Engineer: The target is a DUF3850 domain-containing protein from Alphaproteobacteria: MPITASNTTHHLKCWPQFFNEIAAGRKKHDLRRADDRRFRVGDILVLEEYDPQKEVFTGRVLEVEVTYITSADLPCALSKDALHPSFCILSISPIAH

The starting binder is a nanobody, numbered sequentially along its chain: QVQLQESGGGLVQPGGSLRLSCAASGSIDSFDSMGWYRQAPGKQRELVAAIKSSGSTKYADSVKGRFTISRDNAKNTVYLQMNSLKPEDTAVYYCTAIDDYYDSFYWGQGTQVTVSS

The two are predicted to dock like this:
Amino acid sequence: MPITASNTTHHLKCWPQFFNEIAAGRKKHDLRRADDRRFRVGDILVLEEYDPQKEVFTGRVLEVEVTYITSADLPCALSKDALHPSFCILSISPIAH
Amino acid sequence: QVQLQESGGGLVQPGGSLRLSCAASGSIDSFDSMGWYRQAPGKQRELVAAIKSSGSTKYADSVKGRFTISRDNAKNTVYLQMNSLKPEDTAVYYCTAIDDYYDSFYWGQGTQVTVSS
């Protein structure tokens, strides 16, 4: 399983409360729309903190790797019945410096 | 693939004017928000102005009355008219575009604005 530069990087807004939990290591997943969006294991998420009240990027940035995807197409025991096909849950791991 | 291309930066004397443009290319529809951030050496990147597809605008206090943001939704292009430029406006100006449906965003590579005599 070669590691290549062909993995996709996704630039996503992240609200402060979720950003804080991911940064602290407590939130290890991310729920996203997956219609035409093609997340794959090994993809990189560049999460930029976005304050929805001030409507501004705050300057904080996290990079995480997608380590697993739970979706209606790649179900766990219940996910086919519980997840709308337009969404997926990304398991994420912080990228070491 | 969405790409943002800035243009219009340069060297200008205090009191002068510049007009920045940023065009989005790729197979994407109108963005929910487009805008400009700037970063001076040794400082954090800061919002300059933003404009929603509705036409609603927002400005940093330091540029109100001097800068005007506008957009052409059909061309996916945002503009920043910068008047009465001051040395403190010297920075790299970055275009941004936000897609609320996917919570995704894009940054341009930046264009240098230098206000100096």

Analyst: Every structure and every effect on binding described here is computed, not measured.

Engineer: The first trial makes K58Y in the binder's CDR2 and S104Y in its CDR3. What happens?

Analyst: K58 hydrogen-bonds to the backbone of target K54, while S104 only grazes target H11 and L12. Predicted affinity decreases. Y104 hydrogen-bonds to target H10 and packs against H10, L12 and R38, but Y58 finds no lasting contact. The lost bond may outweigh the added packing, though either mutation could be responsible.

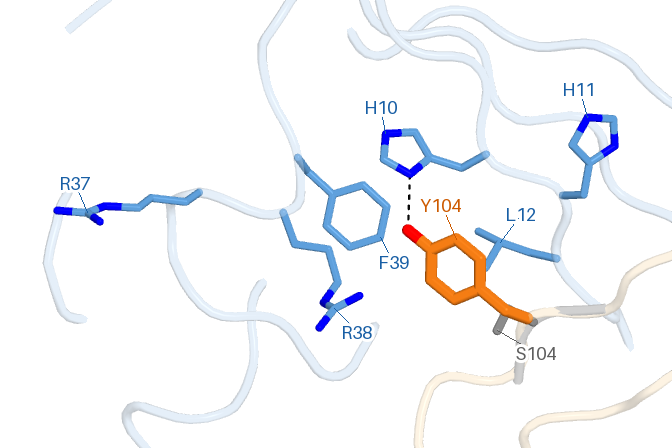
S104Y near target H10, L12 and R38, with the old side chain gray, the new one orange and target residues blue. Only one of the repeated predictions is pictured each time, with dashes for its possible hydrogen bonds; the discussion ignores those that don't recur across predictions.

Engineer: What about I98V with F105Y, both in CDR3?

Analyst: I98 rests against target K13, Y50 and F57. F105 pairs its backbone with target H11 and packs against H11, L12, K13, E48 and F57. Predicted affinity increases, making this the best design so far. V98 gives up Y50, while Y105 keeps the old contacts and hydrogen-bonds to the backbone of target V46. Binder S104 also gains a bond to target R37. The added bonds may help, but neither mutation can take sole credit.

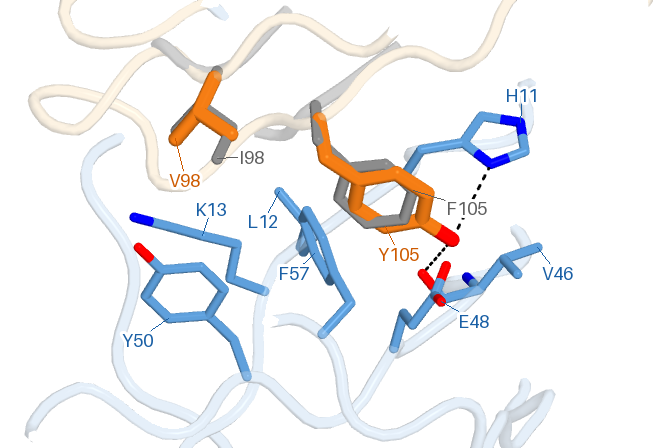
F105Y and I98V with target H11, K13, V46, Y50 and F57.

Engineer: With both carried forward, how do S104G and Y105S fare?

Analyst: S104 has that bond to target R37, and Y105 lies across the target's strands. The pair decreases predicted affinity. G104 loses the bond. S105 keeps the backbone pairing and hydrogen-bonds to target E48, but packs only against F57. Binder R45 and W107 also lose their salt bridge and packing, respectively, with E48. The two small residues probably leave too much surface uncovered.

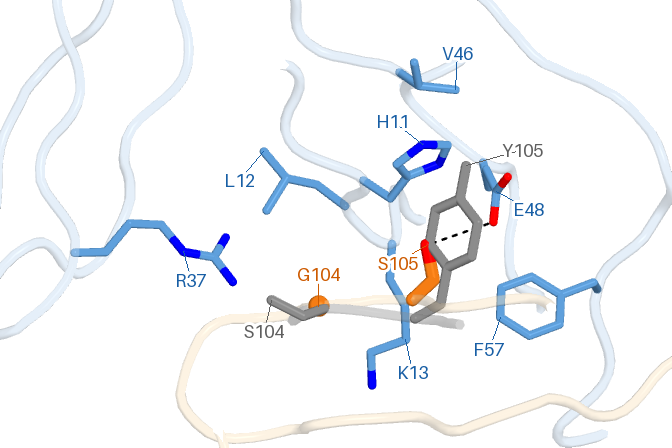
Y105S and S104G with target H11, R37, E48 and F57.

Engineer: And V98G alone?

Analyst: V98 sits against target K13 and F57. Without its side chain, predicted affinity decreases. G98 has no stable contact, binder Y102 loses a hydrogen bond to target D35, and binder D103 stops packing against K13. Glycine likely both leaves a gap and loosens CDR3.

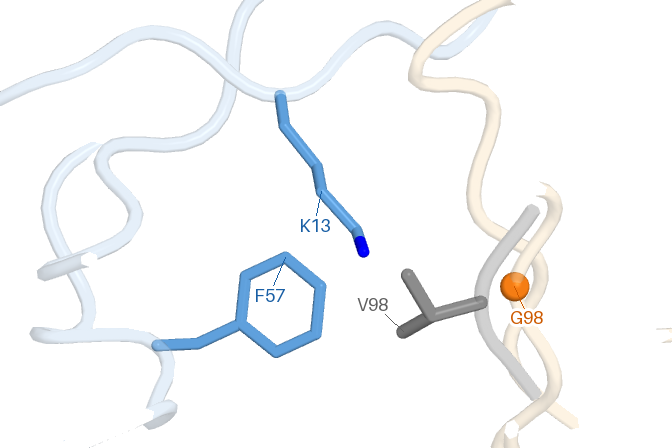
V98G beside target K13 and F57.

Engineer: What do Y101N and D103A do together in CDR3?

Analyst: Y101 packs against target R33 and hydrogen-bonds to R33 and D35. D103 pairs backbones with target K13, packs against it and forms a salt bridge with R32. Predicted affinity decreases sharply. N101 retains only its backbone bond to R33, and A103 keeps the K13 contacts without the salt bridge. The lost side-chain interactions are the likely cause, but this trial cannot apportion the cost.

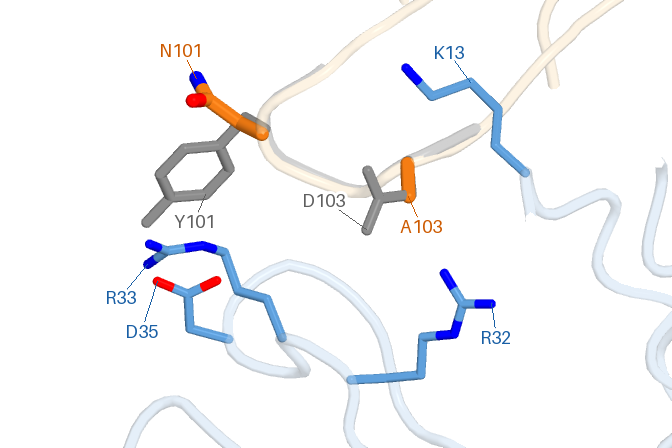
D103A and Y101N with target K13, R32, R33 and D35.

Engineer: How about the residue between them, with Y102K?

Analyst: Y102 packs against target R33, D36 and R37 and hydrogen-bonds to D35. There is a large decrease in predicted affinity. K102 touches only D36 and forms no salt bridge with either aspartate. A slender, flexible lysine seems to cover this patch much less well than the ring.

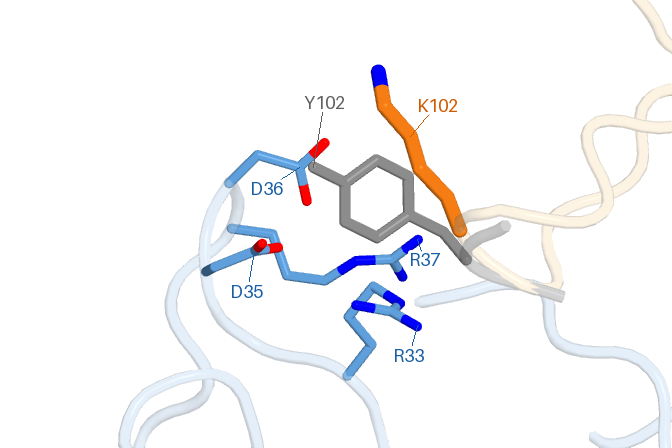
Y102K with target R33, D35, D36 and R37.

Engineer: What does Y105T do?

Analyst: Y105 spans target H11, L12, K13, E48 and F57, with bonds to the H11 and V46 backbones. Predicted affinity is essentially unchanged, so tyrosine stays. T105 keeps the H11 pairing, packs against L12, K13 and F57, and hydrogen-bonds to E48. In the binder's framework, Y37 gains packing against target V56 while R45 loses its bridge to E48. Gains and losses apparently balance.

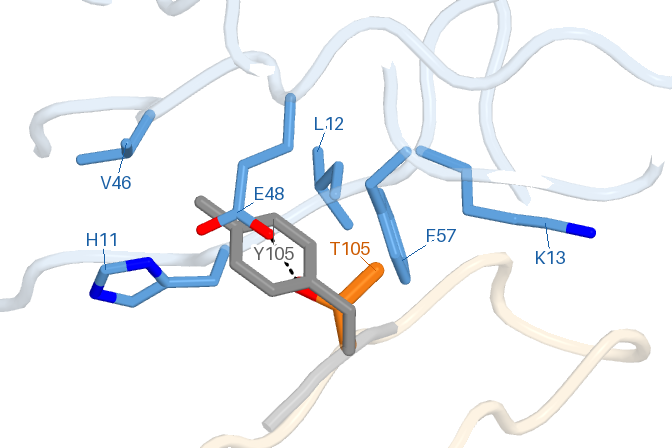
Y105T with target H11, L12, K13, V46, E48 and F57.

Engineer: And Y105V?

Analyst: It replaces the same ring on the target's strands and its bond to V46. Predicted affinity increases, and this becomes the best design so far. V105 keeps the H11 pairing and packs against target H11, L12, K13 and F57. The binder's Y37 and R45 change as they do with threonine, so those changes alone cannot explain the gain. Both residues are branched and suit a strand, but valine's methyl in place of a hydroxyl probably fits this surface better.

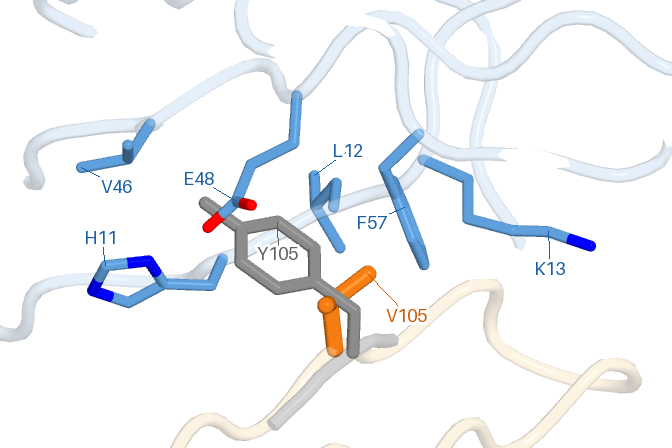
Y105V with target H11, L12, K13, V46, E48 and F57.

Engineer: Building on V98 and V105, what does V105F give?

Analyst: V105 has the backbone pairing and compact packing just described. Restoring the original phenylalanine decreases predicted affinity greatly. F105 keeps those contacts and adds target E48, but binder Y37 no longer packs against target V56. Touching more residues need not mean a better fit. The ring may hinder close seating, though the contacts don't fully explain so large a drop.

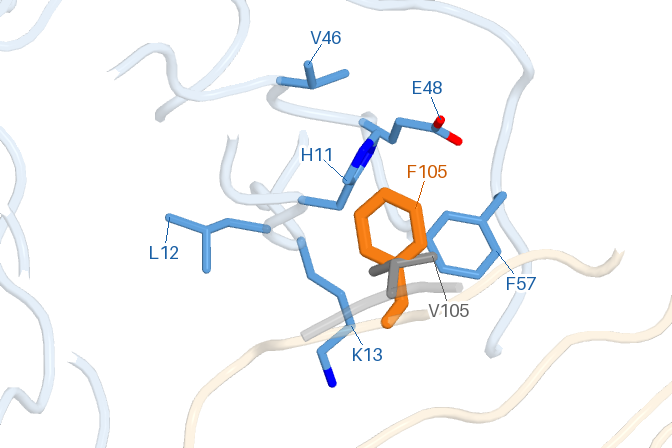
V105F with target H11, L12, K13, E48 and F57.

Engineer: What about a charge there, with V105R?

Analyst: Valine packs against target H11, L12, K13 and F57. With arginine, predicted affinity decreases. R105 forms a salt bridge with target E48 and binder W107 gains packing against H11, but position 105 loses L12 and K13. Binder Y37 also loses its contacts with target V56 and F57. The bridge seems not to repay that disruption.

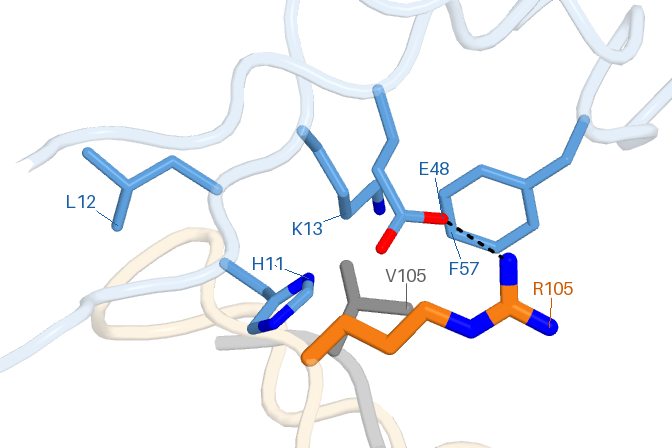
V105R with target H11, L12, K13, E48 and F57.

Engineer: How do D103E and V105D fare together?

Analyst: D103 and V105 pair with the backbones of target K13 and H11, and D103 also bridges to R32. Predicted affinity decreases steeply. The variant has no reliably predicted placement, so its contacts are unknown. An aspartate at 105 might be costly beside the target's acidic E48 and nonpolar F57, but that is inference.

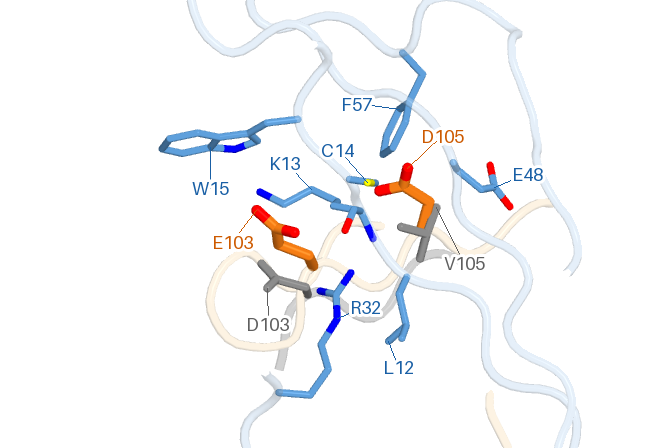
D103E and V105D laid onto the earlier design's pose, with target K13, R32, E48 and F57.

Engineer: And D103E by itself?

Analyst: D103 pairs with and packs against target K13, besides bridging to R32. Predicted affinity holds about level, and aspartate stays. E103 loses the packing but keeps the backbone bond and salt bridge. The extra length appears tolerated, which points to V105D, or the combination, as the cause of the previous decrease.

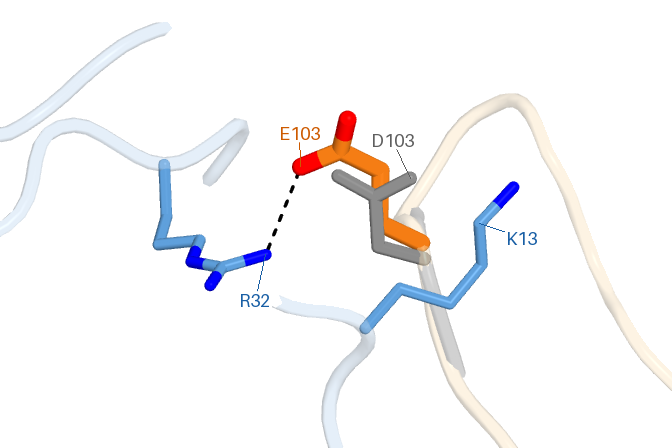
D103E with target K13 and R32.

Engineer: What happens with Y101Q?

Analyst: Y101 lies against target R33 and hydrogen-bonds to R33 and D35. This mutation decreases predicted affinity. Q101 keeps the backbone bond and packing with R33 but loses the side-chain bonds. Binder Y102 and D103 also lose packing against target D36 and K13, respectively. Tyrosine probably both bonds to the target and steadies its neighbors, so Y101N may well have contributed to the earlier drop.

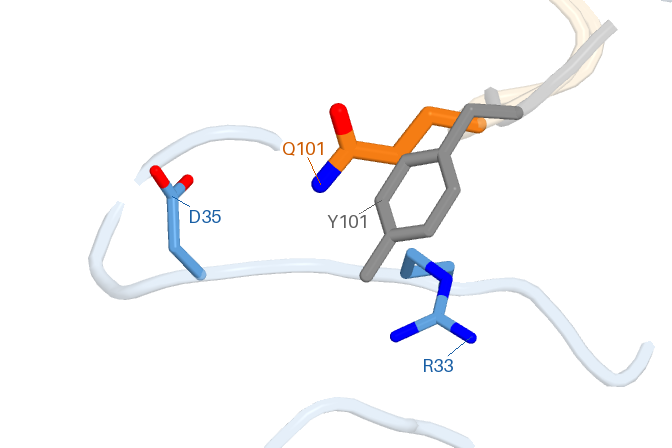
Y101Q with target R33 and D35.

Engineer: How does Y102F compare?

Analyst: In the best design so far, Y102 packs against target R33, D35 and D36 and hydrogen-bonds to both aspartates. Predicted affinity scarcely moves, so tyrosine is retained. F102 loses the bonds, keeps the packing and adds target R38. Coverage of this patch seems to matter more than the hydroxyl.

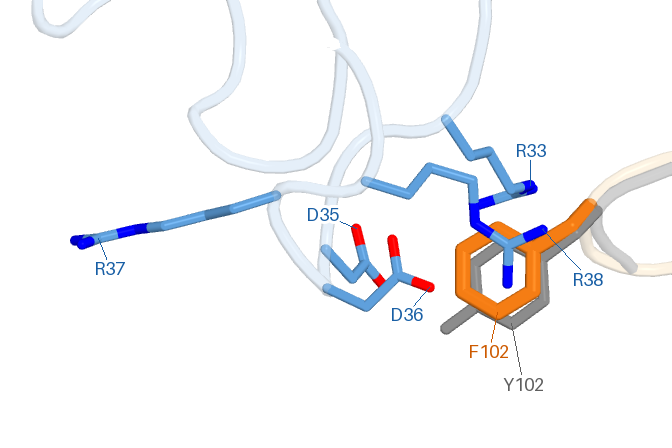
Y102F with target R33, D35, D36 and R38.

Engineer: What about D100Y, also in CDR3, with Y102R?

Analyst: D100 forms a salt bridge with target K13, and Y102 covers R33 and the two aspartates. Predicted affinity stays about the same, and neither is kept. Y100 packs against K13 and hydrogen-bonds to target Y50, while binder D103 swaps its K13 packing for a salt bridge. R102 bridges to target D35 and contacts R38, though binder Y101 loses its D35 bond. Arginine's flat, branched tip may do what lysine cannot, or Y100 may offset a loss.

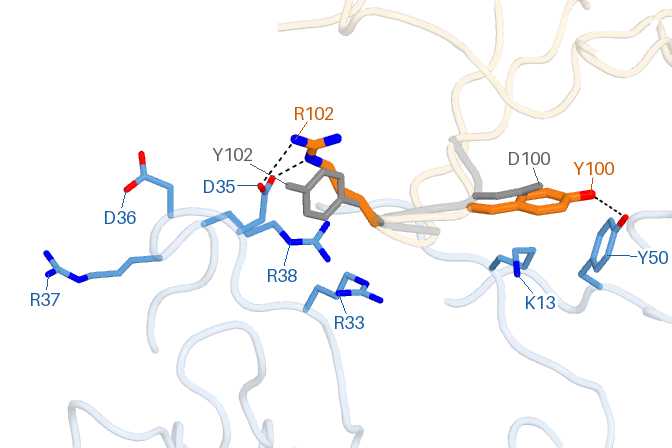
Y102R and D100Y with target K13, D35, R38 and Y50.

Engineer: And D103W?

Analyst: It removes the acid that bridges to target R32, at a position also contacting K13. No clear change in predicted affinity follows, so D103 stays. W103 keeps the backbone bond and packing with K13 and reaches target W15, while binder V98 loses K13. The salt bridge looks replaceable, perhaps because the aromatic packing compensates.

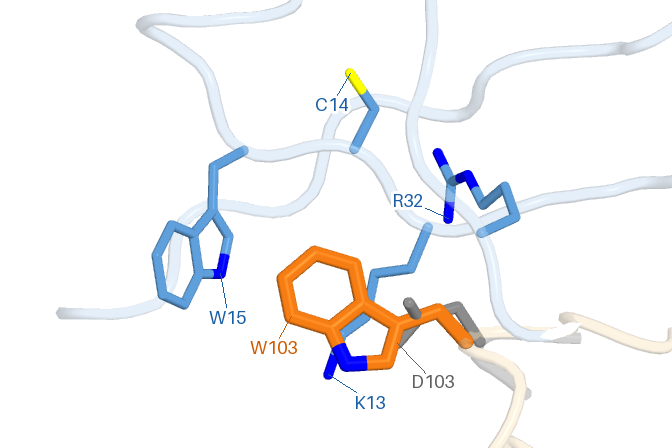
D103W with target K13, W15 and R32.

Engineer: How do V98D and Y102H fare?

Analyst: V98 rests on target K13 and F57, and Y102 on R33, D35 and D36. Together the mutations decrease predicted affinity. D98 bridges to K13 but leaves F57. H102 hydrogen-bonds to target D36 and packs only against R37. Binder D103 and V105 lose packing against K13, and V105 trades target L12 for E48. Lost packing plausibly outweighs the new polar contacts, though neither mutation is isolated.

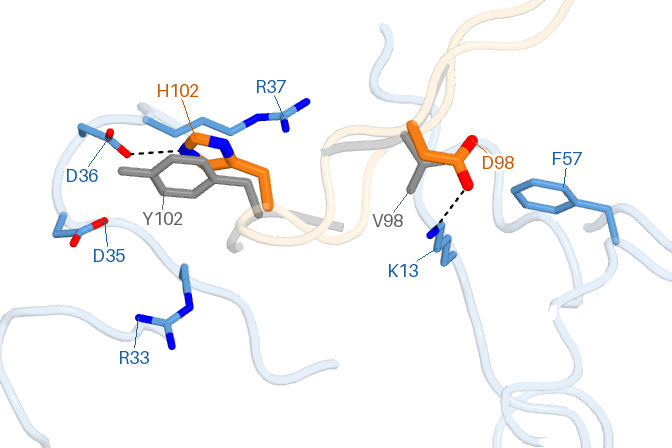
Y102H and V98D with target K13, D36, R37 and F57.

Engineer: What does V98Q do?

Analyst: Again the valine against target K13 and F57 is replaced. Predicted affinity is roughly unchanged, and valine stays. Q98 hydrogen-bonds to K13 and still packs against F57. A polar residue thus seems acceptable if it reaches F57, which glycine and aspartate do not.

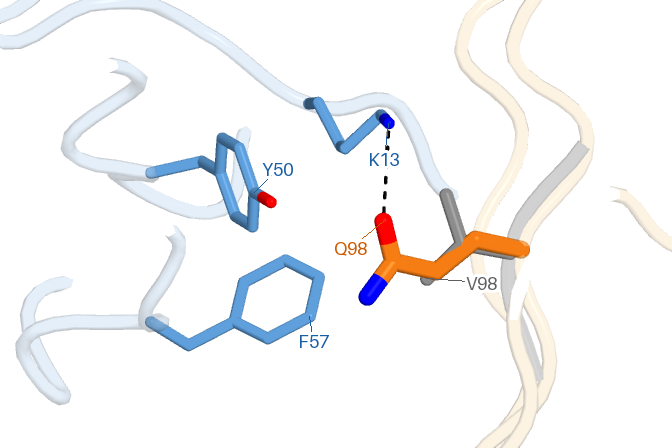
V98Q with target K13, Y50 and F57.

Engineer: Which design comes out best overall?

Analyst: The one carrying I98V and F105V. Its predicted affinity shows a large increase over the start, with moderate confidence in the modelled interface. Its sequence is: QVQLQESGGGLVQPGGSLRLSCAASGSIDSFDSMGWYRQAPGKQRELVAAIKSSGSTKYADSVKGRFTISRDNAKNTVYLQMNSLKPEDTAVYYCTAVDDYYDSVYWGQGTQVTVSS

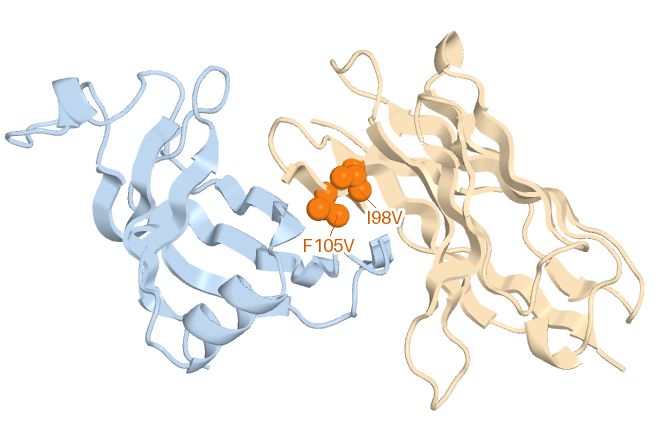
The final complex, with the target pale blue, the binder pale orange and side chains that differ from the start as orange spheres.

Engineer: What does this target want from a binder?

Analyst: The predictions favor a CDR3 whose positions 103 and 105 pair backbones with target K13 and H11. At 105 they favor compact, nonpolar valine over rings, threonine or arginine. Position 98 needs a side chain that reaches target F57, such as valine or glutamine. They favor tyrosine at 101, against target R33 and D35, and broad coverage from tyrosine or phenylalanine at 102. Position 103 is more permissive, accepting either acid toward target R32 or tryptophan toward W15.

Around CDR3, the modelled interface uses binder Y37, L47 and W107 against target V56 and F57, K52 against E55, and K58 against the K54 backbone. The predictions argue against glycine at 98, glutamine at 101, lysine at 102 and probably aspartate at 105, and against gaining a salt bridge at the expense of close packing.